Designing a nanobody against a DUF4911 protein

The target is a DUF4911 domain-containing protein from Desulfonatronum: MSESNTGRGPRWSSRIYLRVDPGDIAVMKFFLEACDNLAFLSTISPHTAVARLVFAPDQEIEVRRFLHAVALETPWTEVWSCRGNEP

The starting nanobody, numbered sequentially along its chain: QVQLVESGGGLVQPGGSLRLSCAASGFTRRILRAAWFRQAPGKEREGVSWLRVVRGSTTYVDSVKDRFTISRHNANNTVYLQMNMLKPEDTAIYYCAARVLNPYVPTSDPFDYWGQGTQVTVSS

The predicted pose of the binder on its target:
Amino acid sequence: MSESNTGRGPRWSSRIYLRVDPGDIAVMKFFLEACDNLAFLSTISPHTAVARLVFAPDQEIEVRRFLHAVALETPWTEVWSCRGNEP
Amino acid sequence: QVQLVESGGGLVQPGGSLRLSCAASGFTRRILRAAWFRQAPGKEREGVSWLRVVRGSTTYVDSVKDRFTISRHNANNTVYLQMNMLKPEDTAIYYCAARVLNPYVPTSDPFDYWGQGTQVTVSS
Repeated sequence: MSESNTGRGPRWSSRIYLRVDPGDIAVMKFFLEACDNLAFLSTISPHTAVARLVFAPDQEIEVRRFLHAVALETPWTEVWSCRGNEP
Repeated sequence: QVQLVESGGGLVQPGGSLRLSCAASGFTRRILRAAWFRQAPGKEREGVSWLRVVRGSTTYVDSVKDRFTISRHNANNTVYLQMNMLKPEDTAIYYCAARVLNPYVPTSDPFDYWGQGTQVTVSS
């Protein structure tokens, strides 16, 4: 299929922006740490409850499985997303 | 991988008490929820009590509310079910179950790991 050896140059990270209650951010971070820091979560706007996940583009399937798996513990809504290494 | 081992079952008279234990080992930081289920002879397995592991919140089915208490001991990764005012209809095999976070494989099951079960018999 696609070439596995594409290690030229730095890659841009993928991002998913989520609406998550501020009280659930620490819980989501705890679970990310338990999954070997699969993605990096930061609060963008505490007043609008927007947070951002940053992750390697080749981990998007795993990040989306993570989000589905934790939805009952930390309900979230996707606001916007941007795939790394894409225009 | 997570392993769950139940203990504490036995024979008790109506009105009596038992405390079930579920010891977890392995990747326990990935456990999202722990639960107790039970299965009486000839019946489907049913949920009894649930615990959200990180937040600590608990949920019970109506038939055991105010009689059963689920709790967790942080230091030894053990979940308990304290069963008071036991009734003959509580007779069942009790199972501990865990929902485990694993983003590397797809899953549709509500719980991923199950203990072997421990028998609780309430008989006069």

Every structure here is computed, and every gain or loss is an estimate rather than a measurement.

What does V54M/P103K do to the starting design? The binder's V54, in CDR2, packs against target V27, F30 and F31, while P103, in CDR3, rests on target C35, L38, E62 and F66. The pair brings a large predicted loss, with no reliable pose. Lysine may suit that mostly nonpolar patch poorly, but the two effects cannot be separated.

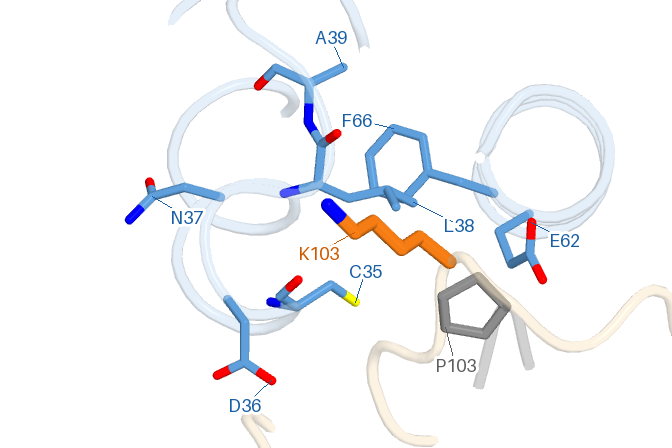
P103K overlaid on the parent's pose near target C35, L38, E62 and F66, with the old side chain gray, the new one orange and the target blue. In every panel, a dashed line is a polar contact in that particular model; the text counts only contacts that most of the models share.

How does L101S fare? This CDR3 leucine sits among target F31, C35, F66 and V70. The variant is predicted to bind far more weakly, and its placement is uncertain. Serine is probably too small and polar for this hydrophobic cluster.

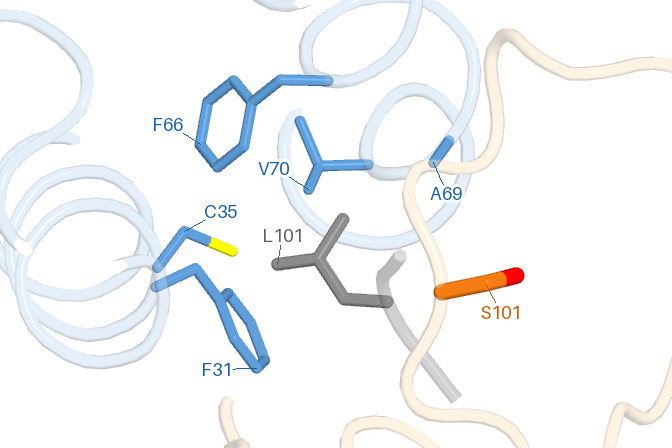
L101S overlaid on the parent's pose, with target F31, C35, F66 and V70.

What about P106I, further along CDR3? The proline only grazes target R65. This substitution is expected to hurt. Isoleucine packs against R65 more fully, so the contacts do not explain the loss; perhaps proline helps shape the loop.

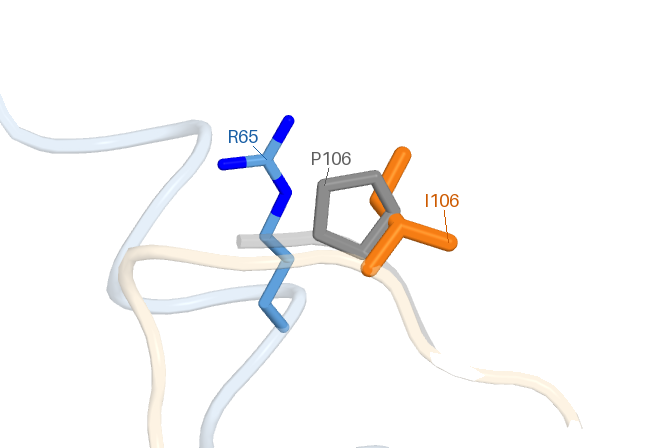
P106I beside target R65.

What happens with R30F in CDR1? The arginine forms a salt bridge with target D36, packs against target A34 and hydrogen-bonds to its backbone. The predicted effect is positive, and the variant becomes the parent. The new ring lies against target F30 and F31, and binder Y104 gains a hydrogen bond to target D36. Covering those aromatic rings apparently outweighs the lost salt bridges, including one between binder R29 and target E33.

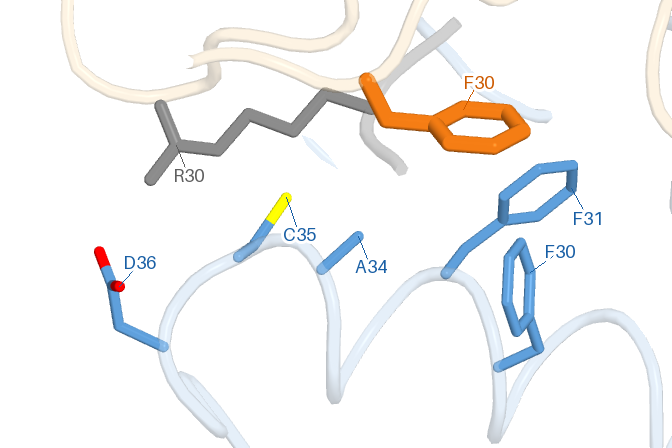
R30F with target F30, F31, A34 and D36.

Where does V54Y lead? In the new parent, the valine touches target F30 and F31 but no longer V27. The variant is predicted to bind better and is carried forward. Tyrosine reaches all three, and binder L32 picks up target A69 and E73. The larger ring likely covers more of this hydrophobic surface.

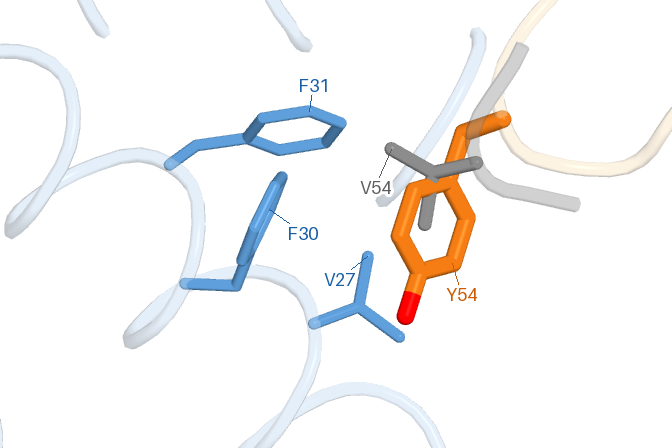
V54Y with target V27, F30 and F31.

What is the effect of Y104L? This CDR3 tyrosine packs against target E62 and hydrogen-bonds to target D36 and the C35 backbone. The predicted loss is large. Leucine makes only a backbone hydrogen bond with target R65, probably because it has neither the reach nor the hydroxyl for the old partners.

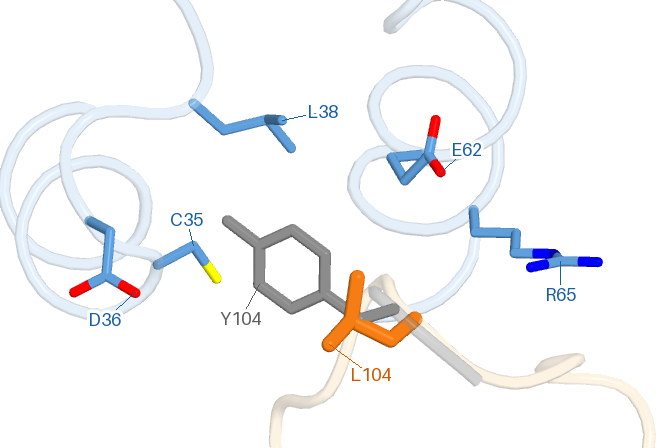
Y104L with target C35, D36, E62 and R65.

How about P103N? The proline lies against target C35, L38, E62 and F66, with a backbone hydrogen bond to R65. Asparagine is expected to hurt badly, and no dependable pose emerges. It likely gives up both nonpolar packing and proline's restraint on the loop.

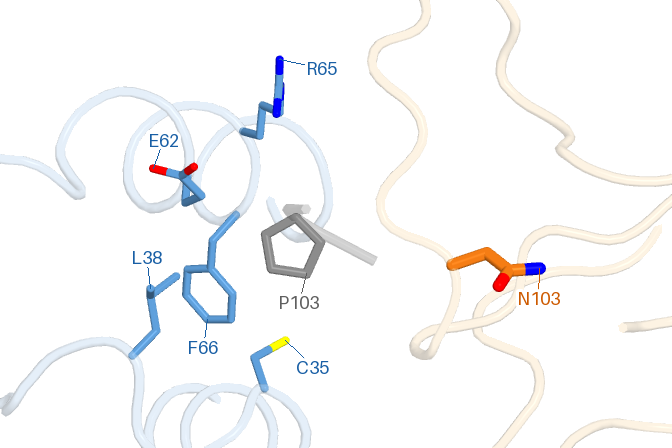
P103N overlaid on the parent's pose, with target C35, L38, E62 and F66.

What comes of F30I/R33Q in CDR1? The binder's F30 meets target F30 and F31, while its R33 packs on target L72, pairs with E73 and hydrogen-bonds to the A69 backbone. The result is a predicted gain, making this the parent. Isoleucine keeps both aromatic contacts and adds target A34; glutamine keeps L72 and hydrogen-bonds to E73. Binder V53 and Y54 also gain backbone hydrogen bonds to E73. CDR2 may be settling closer, though neither substitution can be credited alone.

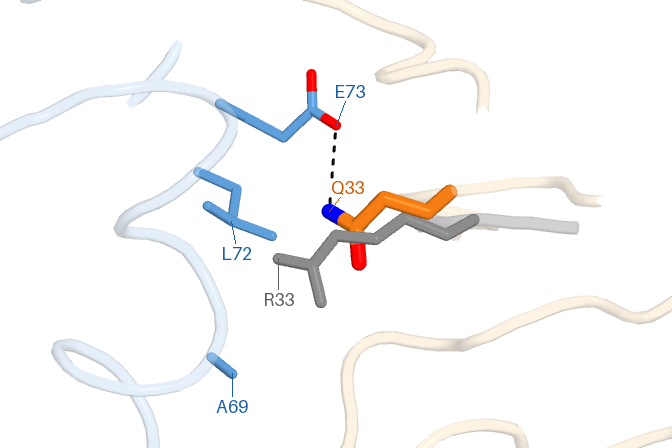
R33Q with target A69, L72 and E73.

How does the parent respond to L101P/Y104W? The leucine contacts target F31, C35, F66 and V70, and the tyrosine holds target E62 and the C35 backbone. The variant is predicted to bind much worse. Proline retains only C35, while tryptophan lies against C35 and D36 without the hydrogen bond. Poorer hydrophobic packing would fit the L101S result, but either change could be responsible.

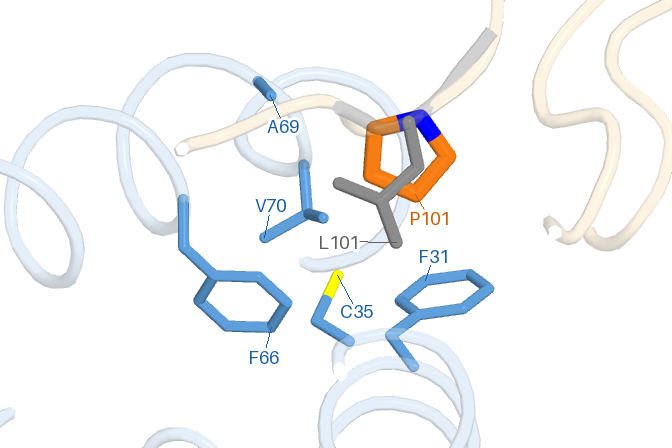
L101P with target F31, C35, F66 and V70.

And Y104G on its own? It removes the side chain that packs on target E62 and bonds to the C35 backbone. The predicted effect is strongly negative. Glycine makes no lasting contact, while binder L101 loses target V70 and binder P103 loses target L38 and R65. The tyrosine may therefore steady its neighbors too.

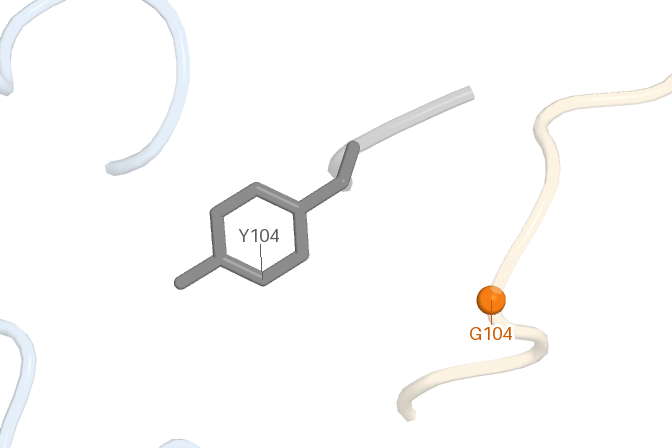
Y104G with the parent overlaid on the new pose and no target residue near enough to draw.

What does L32H do? This CDR1 leucine spans target F31, A69 and E73. The variant is predicted to bind much more weakly. Histidine keeps only F31, and binder Q33 loses target L72 and E73. A flat, polar ring seems a poor match for the space leucine fills.

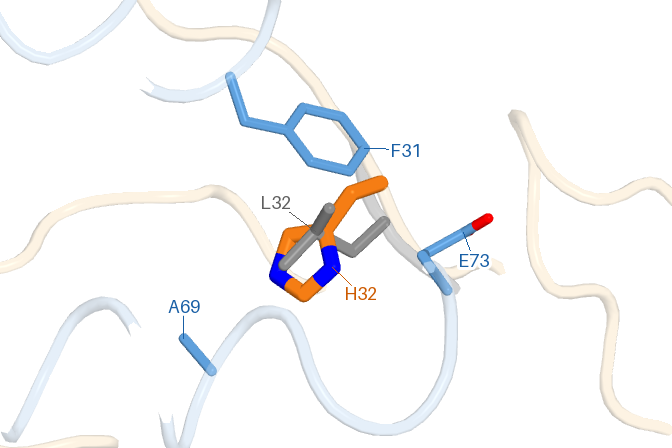
L32H with target F31, A69 and E73.

What follows from Y54L/V105R? The tyrosine packs against target F30, F31 and E73, with a backbone hydrogen bond to E73, while V105 in CDR3 just brushes target R65. Together they are expected to hurt. Leucine touches only F31, arginine remains marginal, and binder Q33 again loses its partners. Reduced coverage at position 54 is a plausible cause, though the added positive charge near R65 could contribute.

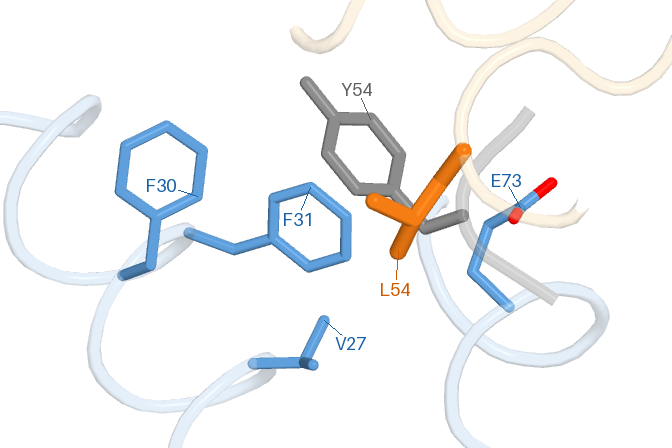
Y54L with target F30, F31 and E73.

How does L32P turn out? Again the leucine being replaced touches target F31, A69 and E73. The outcome is a large predicted loss. Proline also retains only F31, and the hydrogen bond from binder Q33 to target E73 disappears. Being nonpolar is apparently not enough here without leucine's shape and backbone freedom.

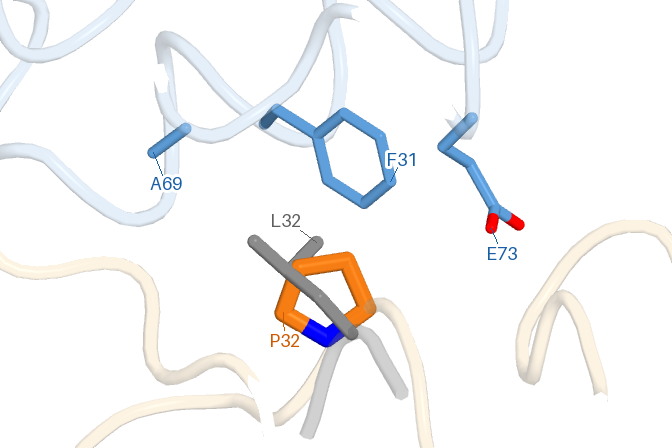
L32P with target F31, A69 and E73.

What of Y54D? The tyrosine covers target F30 and F31 and lies against E73. Aspartate is predicted to bind far worse, with no trustworthy pose. A short acid probably leaves the aromatic surface bare while repelling E73.

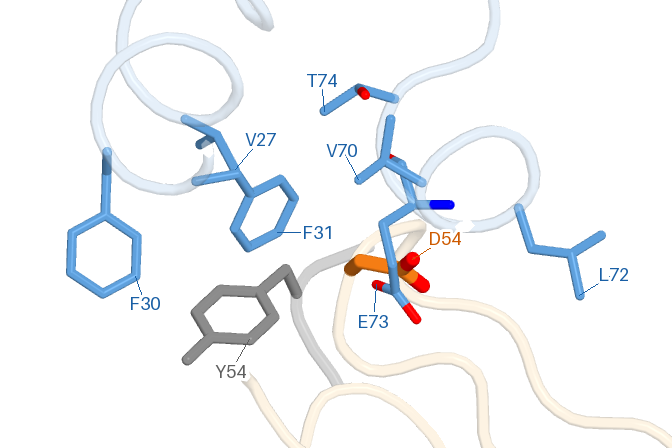
Y54D overlaid on the parent's pose, with target F30, F31 and E73.

What changes with I30F/Y54N? Both parent residues touch target F30 and F31, with the isoleucine also meeting A34 and the tyrosine E73. The predicted effect is sharply negative. Phenylalanine keeps target F30 and A34, while asparagine keeps F31 and the backbone bond to E73. Since phenylalanine served at position 30 in earlier parents, asparagine is the likelier cause, but this trial does not isolate it.

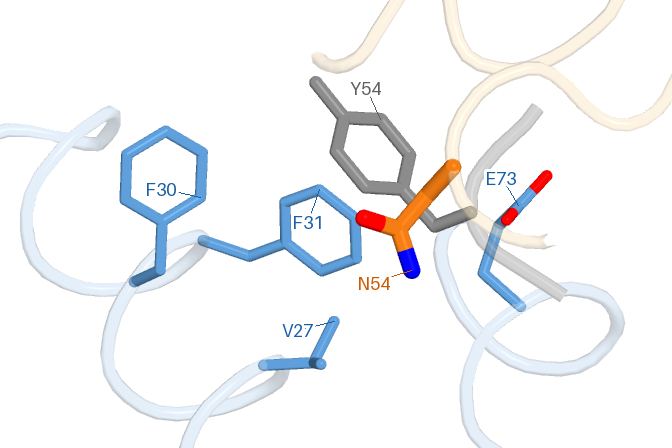
Y54N with target F30, F31 and E73.

What does I30T do? The isoleucine packs against target F30, F31 and A34. The variant is predicted to bind more weakly. Threonine only skims F31 and A34, suggesting that branching cannot make up for a smaller, more polar side chain.

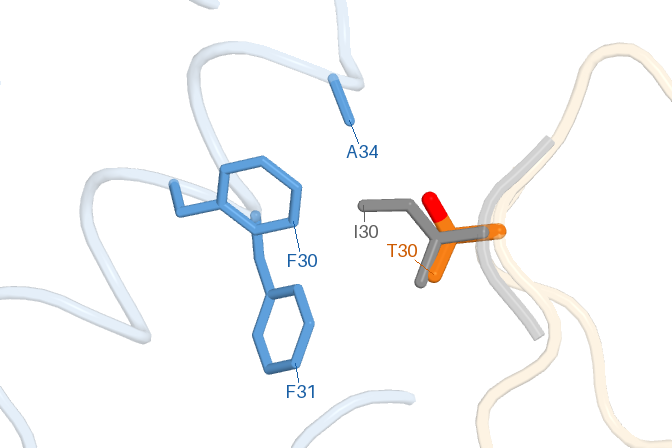
I30T with target F30, F31 and A34.

The best design overall carries R30I/R33Q/V54Y. It has a confidently modelled interface and is predicted to bind far better than the start: QVQLVESGGGLVQPGGSLRLSCAASGFTRIILQAAWFRQAPGKEREGVSWLRVYRGSTTYVDSVKDRFTISRHNANNTVYLQMNMLKPEDTAIYYCAARVLNPYVPTSDPFDYWGQGTQVTVSS

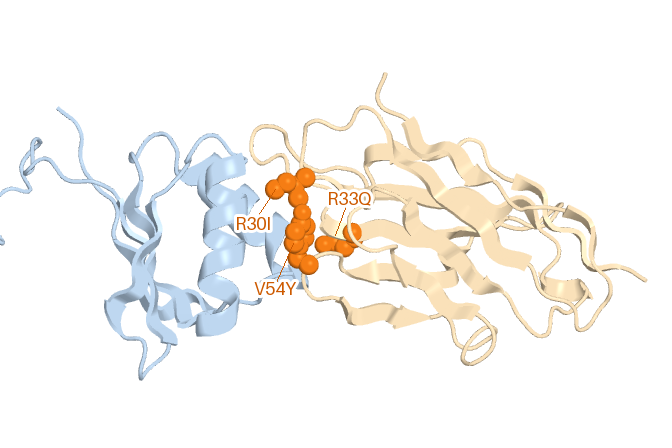
The final complex, with the target pale blue, the binder pale orange and side chains that differ from the start as orange spheres.

For this target, the predictions favor broad hydrophobic coverage around its F30 and F31. That means a sizeable nonpolar residue at binder position 30, such as isoleucine or phenylalanine, with tyrosine at 54 and leucine at 32. In CDR3, they favor leucine at 101 against target F31, C35, F66 and V70, proline at 103 and 106, and tyrosine at 104 to reach the target's C35 backbone.

Polar contacts complete the modelled interface: target E73 takes hydrogen bonds from binder Q33 and the CDR2 backbone, and target D24 pairs with binder R55. Glutamine at 33 is supported only alongside isoleucine at 30. The predictions argue against small polar residues at binder positions 30, 101 and 103, an acid at 54, histidine or proline at 32, and giving up the tyrosine at 104.